# Antibody variants against a Paenibacillus nucleotidyltransferase domain-containing protein

The binder, an antibody Fv, covered a largely helical surface of a Paenibacillus nucleotidyltransferase domain-containing protein, where a glycine-proline pair lay among charged and aromatic side chains.

Target sequence: MRSSEISNLNFLVEKEKLALAEVLHRIEGPFKVREAILFGSKARGDFEQESDIDLLVLTELEDHPENRHYLSDMLFDVNPCYEPPISVTYFNKDDWDSGKVLPTFKSNVLKDGVQVVF

Starting heavy and light chains: VH: QITLKESGPTLVKPTQTLTLTCTFSGFSMKTSGVEVSWIRQPPGKALEWLALIFWNGVTGNNPSLKSRLTVTKDTSKNQVVLTMTNMDPVDTATYYCARSKSMTSFAYWGQGTLVTVSS VL: DIQMTQSPSSLSTSVGDRVTITCRASQGISIYVAWYQQKPGKAPKLLIYEAKTLLSGVASRFSGSGSGTDFTFTISSLQPEDVATYFCQQMYRGSATFGQGTKLEIK

Backbone model:
């Protein structure tokens, strides 16, 4: 899986890079984010202009409704009506490494994903 | 109206532990996304961020001071507490508590409290 | 951690002059720069956040620009009340760092 700084993500336009940076900025601290990975059609290069930005974050947190509520509210504030939405999926890093994630999903992310250096 | 105020000792001896309390009003640590930071400024020098605590209890700290700092909150009292161990004369500074805006900037500051570390 | 290198360290200029202060981050921080004014004996006052957004109530002669690593703070026409020390600050990755400051004086 390749790595890239946000500024070097050629498949994103400037507005998308700014939105991605804002999302990561707002969740990195309170979620103790360890890794961020772009996946899906944008990362594969088979996207349309209006395609979602699919972001996976691996965290030190356990899954909890309070954290899901914060994430939902934060994304609503960041994703204005006129830009492609950022879709965020998060997992605990240990759950990801230990195989508590659907094998097909994990395999596709590892194959096609871009690790975000942020 | 959002206000913050620092309280605690103004003089401590070397090796002692400093405990400072930030008491605030106009917001609550129950509110999702809220964070409070501690920042210090030695006389005539740059500001130094020390630590923060988020609404969900997650903390962050300045890596160079990590072993010396503890931040806790008491949500019901609208208080955040900084504990800093093994004080030294170089730790003499004005200590501020501050609330950030959008996790980017410190929009609301207390007036600060000068803590002198001296024999 | 992310270092903020601010220049100049001091500046003496005339009322009405354009003032420019720069900060460079040691790594990319997108737009997550803030600028502060501090007068002696007072807490810092936030002027600009997210590189270019003026806080409500701040005079329009203050502005900011930049993204990535290079950021600029400008006073379009210096006023006597602008005598202060100015700081940049980043908080991109869960910890904040400040520039060393620029002391601004009127000659």
């Amino acid at each position: 899986m390749r790595s890239s700084e946000i500024s070097n993500l050629n498949f994103l336009v400037e507005k998308e890079k700014l939105a991605l940076a804002e999302v990561l900025h707002r969740i990195e601290g309170p979620f103790k984010v360890r890794e961020a990975i772009l996946f899906g059609s944008k990362a594969r290069g088979d996207f349309e202009q209006e395609s979602d930005i699919d972001l996976l974050v691996l965290t030190e947190l356990e899954d909890h409704p309070e954290n899901r509520h914060y994430l939902s509210d934060m994304l609503f504030d960041v994703n204005p009506c006129y830009e492609p939405p950022i879709s965020v999926t998060y997992f605990n890093k240990d759950d990801w490494d230990s195989g508590k994630v659907l094998p097909t999903f994990k395999s596709n992310v590892l194959k096609d994903g871009v690790q975000v250096v942020f | 109206q959002i206000t913050l105020k620092e309280s605690g000792p103004t003089l401590v001896k070397p090796t002692q532990t400093l405990t400072l309390t930030c008491t605030f009003s106009g917001f609550s640590m129950k509110t999702s996304g809220v964070e409070v930071s501690w920042i210090r400024q030695p006389p005539g020098k740059a500001l130094e961020w020390l630590a923060l605590i988020f609404w969900n209890g997650v903390t962050g700290n300045n890596p160079s001071l990590k072993s010396r700092l503890t931040v806790t909150k008491d949500t019901s009292k609208n208080q955040v507490v900084l504990t800093m161990t093994n004080m030294d004369p170089v730790d003499t500074a004005t200590y501020y508590c501050a609330r950030s805006k959008s996790m980017t900037s410190f929009a609301y500051w207390g007036q600060g409290t000068l803590v002198t570390v001296s024999s | 951690d992310i270092q903020m290198t601010q220049s100049p360290s001091s500046l003496s200029t005339s009322v009405g002059d354009r003032v420019t202060i720069t900060c460079r981050a040691s790594q990319g921080i997108s737009i997550y720069v803030a600028w502060y004014q501090q007068k002696p004996g007072k807490a810092p006052k936030l002027l600009i956040y997210e590189a270019k957004t003026l806080l409500s109530g701040v005079a329009s002669r203050f502005s900011g620009s930049g993204s990535g690593t290079d950021f600029t703070f400008t006073i379009s026409s210096l006023q006597p009340e602008d005598v202060a020390t100015y700081f940049c600050q980043q908080m991109y990755r869960g910890s904040a760092t400040f520039g060393q400051g620029t002391k601004l004086e009127i000659k």

All structures and binding outcomes here were computed, not measured in an assay. Numbering is sequential along each chain and follows no antibody scheme.

Initially, the heavy chain lay over target Gly29, Pro30 and Tyr70, the light chain reached target Glu22, Glu28 and Phe118, and both met target His25. Each variant was built on and compared with the working design, the best up to that point.

## Heavy p.Met103Thr

Heavy p.Met103Thr, in CDR-H3, ranked far worse and was dropped. Methionine had rested against target Arg26, Pro30 and Tyr70 while its backbone hydrogen-bonded to target His25. The variant could not be placed reliably, but short, branched threonine probably lacked the reach to cover that surface.

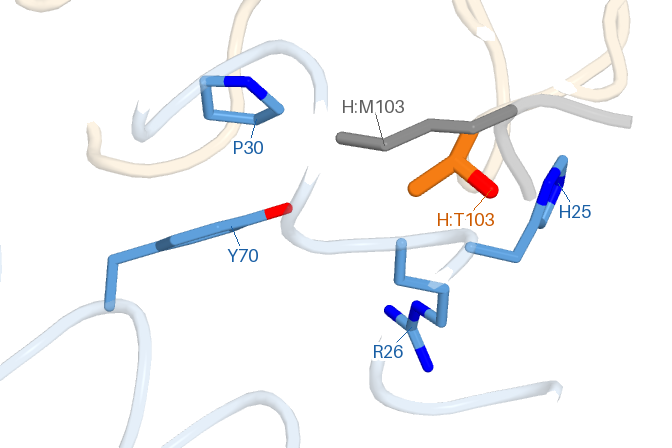
Heavy p.Met103Thr, with the old side chain gray, the new one orange, and target His25, Arg26, Pro30 and Tyr70 blue. The close-ups each come from a single predicted structure, whose polar contacts are dashed; the text goes by what most predictions agree on, which may be fewer bonds.

## Heavy p.Phe54Leu, p.Val58Trp and p.Ser102Tyr

Combining heavy p.Phe54Leu, p.Val58Trp and p.Ser102Tyr sharply reduced predicted binding, so none was kept. In CDR-H2, the phenylalanine had covered target Gly29 and Pro30, and the valine target Pro30 and Lys32. In CDR-H3, the serine backbone had bonded to target His25. No dependable complex emerged. Losing a ring or adding bulk could have spoiled the fit, but no single edit could be blamed.

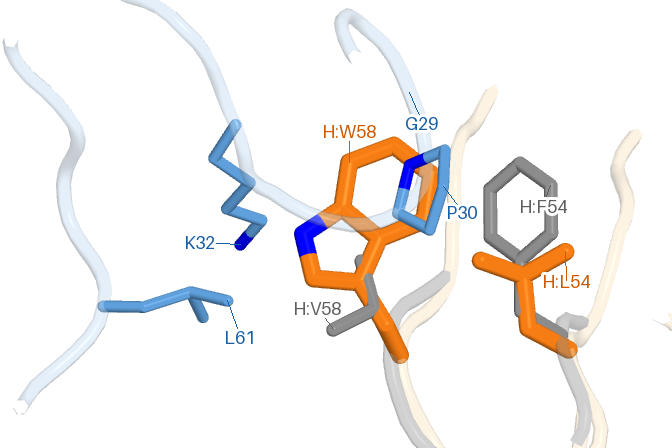
Heavy p.Val58Trp and p.Phe54Leu, overlaid on the earlier design's pose, with target Gly29, Pro30, Lys32 and Leu61.

## Light p.Gly94Leu

Light p.Gly94Leu, in CDR-L3, was computed to be unfavorable and was set aside. Glycine's backbone hydrogen bond to target Glu28 gave way to leucine packing against target Gly29. The loop may have depended on glycine's small size or backbone freedom.

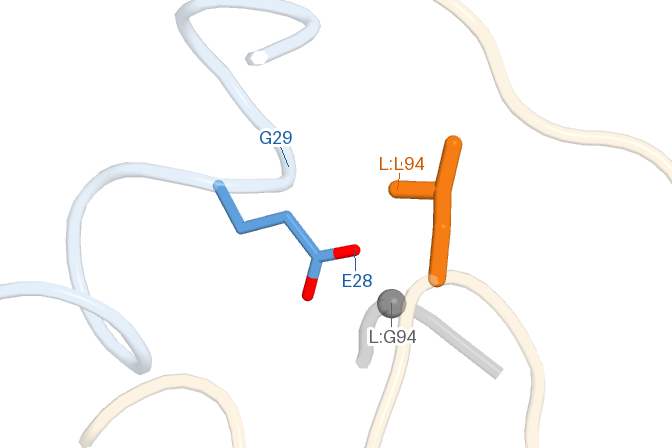
Light p.Gly94Leu beside target Glu28 and Gly29.

## Light p.Tyr92Lys

The light p.Tyr92Lys variant was predicted to bind better and became the working design. This CDR-L3 tyrosine had leaned on target Phe118 and bonded through its backbone to target His25, whereas lysine only grazed target Glu28 and Phe118. However, neighboring light Arg93 gained a backbone hydrogen bond to target Glu28. That bond, with added positive charge near the carboxylate, may have outweighed the losses.

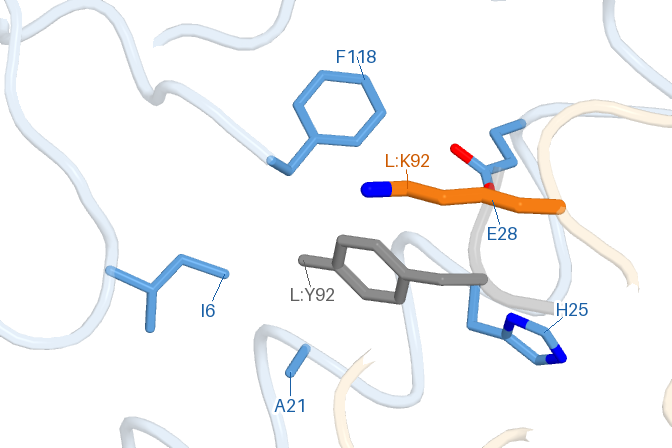
Light p.Tyr92Lys among target Ile6, Ala21, His25, Glu28 and Phe118.

## Heavy p.Lys30Ser

Predicted binding was essentially unchanged by heavy p.Lys30Ser, in CDR-H1, and lysine stayed. Neither residue made lasting contact with the target, consistent with the neutral result.

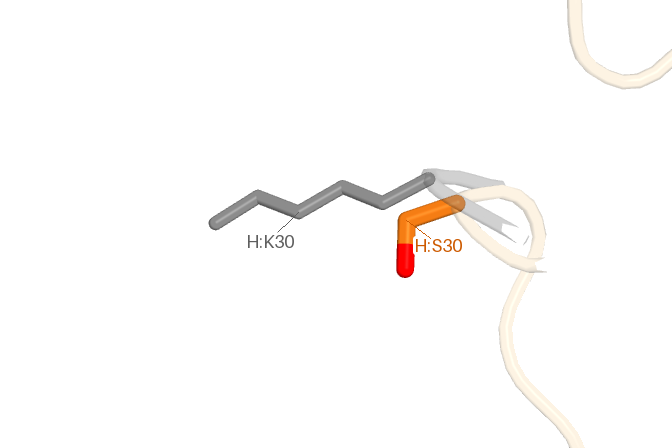
Heavy p.Lys30Ser, with no target residue close enough to draw.

## Heavy p.Phe54Tyr and p.Thr104Ser, light p.Lys92Arg

Together, heavy p.Phe54Tyr, heavy p.Thr104Ser and light p.Lys92Arg improved predicted binding, and all were carried forward. Where lysine had scarcely reached, light Arg92 packed against target Glu28, formed a salt bridge with it and hydrogen-bonded to the backbone of target Phe118. Arginine's broad guanidinium group can serve several acceptors at once.

Heavy Tyr54 still covered target Gly29 and Pro30. Heavy Ser104 merely brushed target His25, against which threonine had packed, and heavy Met103 lost its packing on target Pro30 and Tyr70. This variant alone could not apportion the gain.

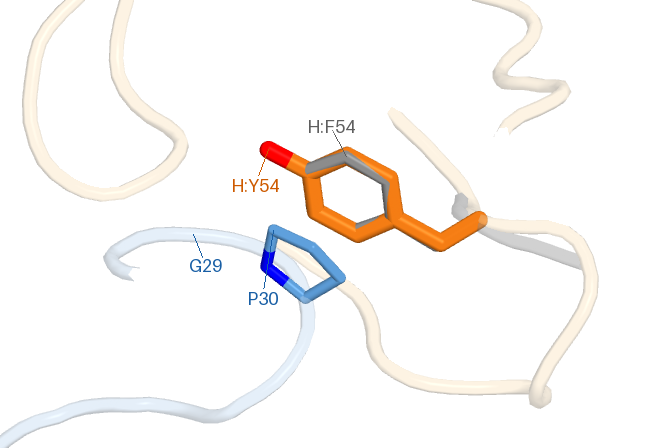
Heavy p.Phe54Tyr with target Gly29 and Pro30.

## Heavy p.Tyr54Phe

The reversal, heavy p.Tyr54Phe, ranked worse, so tyrosine remained. Both rings lay against target Gly29 and Pro30, although light Arg93 lost its backbone bond to target Glu28 in this variant. The comparison isolated a contribution from tyrosine, but local contacts did not explain why its hydroxyl helped.

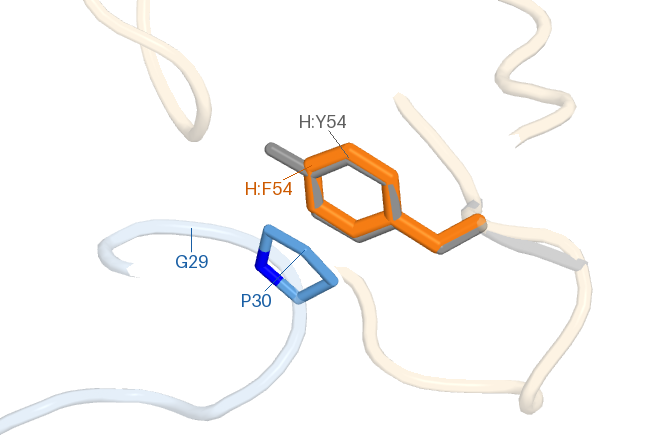
Heavy p.Tyr54Phe with target Gly29 and Pro30.

## Heavy p.Ser102Thr

Heavy p.Ser102Thr ranked about level with the working design and was not adopted. By now this CDR-H3 serine had no persistent target contact, and threonine only skimmed target His25. The extra methyl group apparently found little to do.

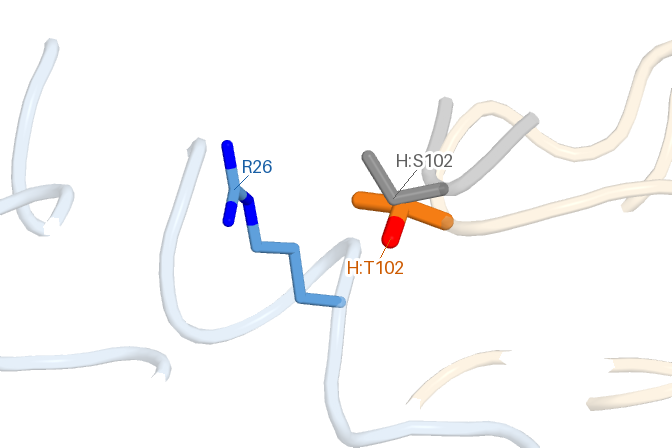
Heavy p.Ser102Thr near target Arg26.

## Light p.Arg93His

With light p.Arg93His, in CDR-L3, the antibody was predicted to bind worse, and arginine was retained. Arginine had packed against target Glu28 and Phe118, bonding through its own backbone to the former and to the backbone of the latter. Histidine packed and hydrogen-bonded with target Glu28 alone. Being shorter and mostly neutral, it probably could neither span both residues nor complement the acid as well.

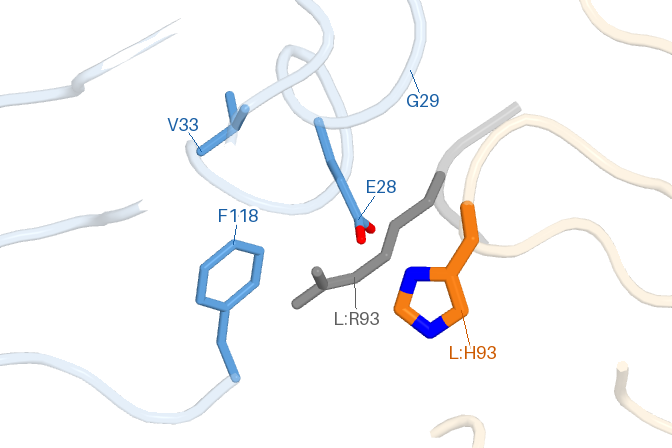
Light p.Arg93His among target Glu28, Gly29, Val33 and Phe118.

## Light p.Gly94Arg

Light p.Gly94Arg reduced predicted binding and was discarded. Glycine had only lightly met target Gly29 in this working design. Arginine pressed against target Gly29 and Lys32, bringing positive charges together, and light Arg92 lost its salt bridge to target Glu28. Repulsion may have contributed, but uncharged leucine had also fared worse, suggesting that bulk or lost flexibility was the shared problem.

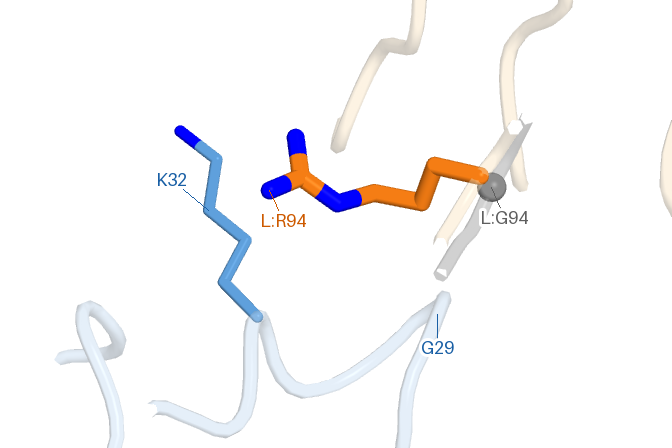
Light p.Gly94Arg beside target Gly29 and Lys32.

## Heavy p.Tyr54Val

Heavy p.Tyr54Val was computed to be strongly unfavorable and went no further. Tyrosine had covered target Gly29 and Pro30, while the valine variant had no trustworthy placement. Glycine's exposed backbone and proline's ring can suit a flat aromatic face, which valine presumably could not replace. The earlier variant containing leucine here fitted this reading, though its other edits clouded the comparison.

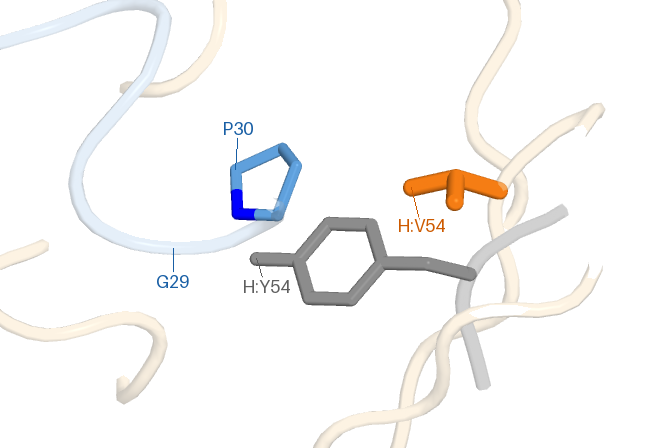
Heavy p.Tyr54Val with target Gly29 and Pro30.

## Heavy p.Ser105Gly

Heavy p.Ser105Gly left predicted binding about the same, and serine was kept. This CDR-H3 position had no consistent target partner before or after, so its side chain appeared to matter little.

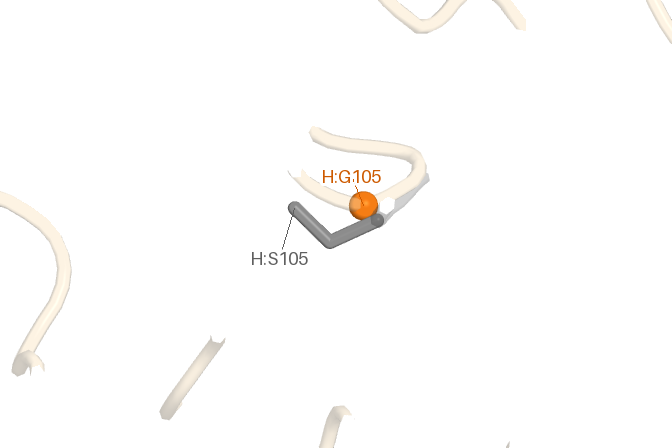
Heavy p.Ser105Gly, with no target residue near enough to show.

## Heavy p.Gly33Trp

Heavy p.Gly33Trp, in CDR-H1, ranked better and entered the working design. Glycine had hardly reached target Tyr70. Tryptophan spread along that helix, against target Glu66, His69, Tyr70 and Asp73, and hydrogen-bonded to the aspartate. An indole offers both a broad face and an NH donor, which plausibly suited this aromatic and acidic patch. Previously idle heavy Lys30 also gained packing and a salt bridge with target Glu66.

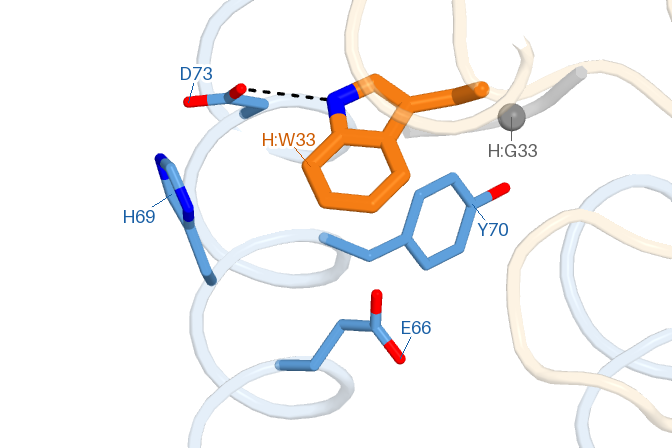
Heavy p.Gly33Trp with target Glu66, His69, Tyr70 and Asp73.

## Heavy p.Asn56Leu

The heavy p.Asn56Leu variant was predicted to bind far worse and was rejected. This CDR-H2 asparagine had hydrogen-bonded to target Asn67 and the backbone of target Pro30. Leucine, similar in size but nonpolar, instead packed against target Pro30, Phe31 and Tyr70. Heavy Trp33 gained contacts with target Met74 and Asp77, while both it and heavy Lys30 lost hold of target Glu66. The amide's bonds may have aligned the heavy loops in a way that packing could not.

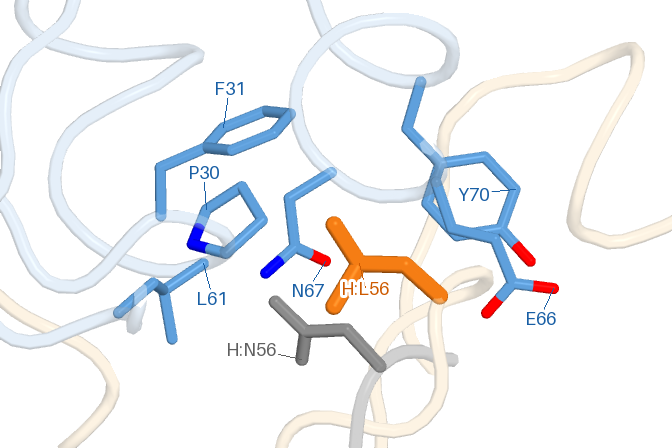
Heavy p.Asn56Leu among target Pro30, Phe31, Leu61, Glu66, Asn67 and Tyr70.

## Light p.Tyr32Asn

Light p.Tyr32Asn, in CDR-L1, was computed to be roughly neutral and was not taken up. Both residues packed against target His25, and asparagine added a hydrogen bond to it. That bond may simply have offset the smaller surface.

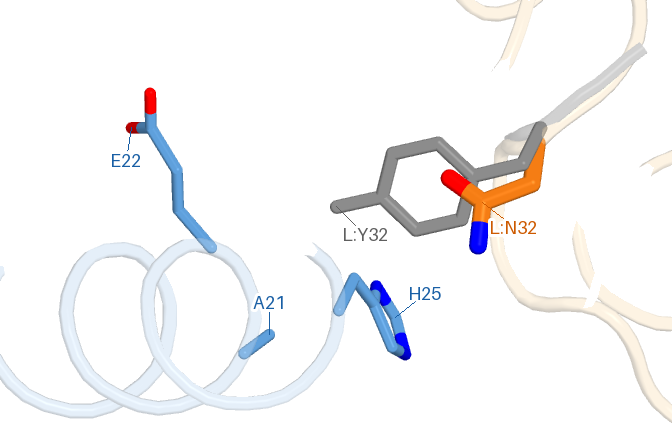
Light p.Tyr32Asn near target Ala21, Glu22 and His25.

## The final design

The best design carried heavy p.Gly33Trp, p.Phe54Tyr and p.Thr104Ser, plus light p.Tyr92Arg, reached by way of lysine. It ranked far better than the start, and its interface was predicted with confidence.

Final sequences: VH: QITLKESGPTLVKPTQTLTLTCTFSGFSMKTSWVEVSWIRQPPGKALEWLALIYWNGVTGNNPSLKSRLTVTKDTSKNQVVLTMTNMDPVDTATYYCARSKSMSSFAYWGQGTLVTVSS VL: DIQMTQSPSSLSTSVGDRVTITCRASQGISIYVAWYQQKPGKAPKLLIYEAKTLLSGVASRFSGSGSGTDFTFTISSLQPEDVATYFCQQMRRGSATFGQGTKLEIK

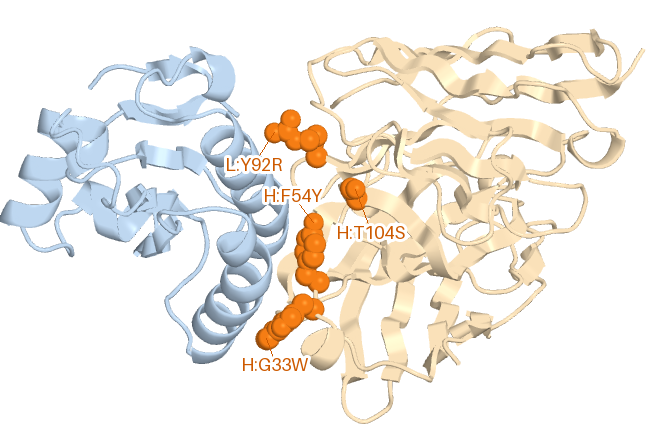
The whole final complex, with the target pale blue, the binder pale orange and side chains that differ from the start as orange spheres.

## What the predictions favored

Around target Gly29 and Pro30, the predictions favored an aromatic ring at heavy 54, with tyrosine ahead of phenylalanine, a hydrogen-bonding amide at heavy 56, and long, flexible methionine at heavy 103. Heavy Trp55 and Val58 also packed there, though neither was tested alone. The target helix from Glu66 to Asp73 suited tryptophan at heavy 33, accompanied by a salt bridge from heavy Lys30. Target Glu28 and Phe118 suited arginine at light 92 and 93, although the step from lysine to arginine at light 92 was never isolated.

The substitutions tried singly at heavy 102, heavy 105 and light 32 made little difference. Heavy 30 also tolerated serine, but was tested only before it engaged the target. The predictions argued against short, branched residues at heavy 54 or 103, leucine in place of the amide at heavy 56, histidine at light 93, and bulky replacements for light Gly94, whether nonpolar or positively charged.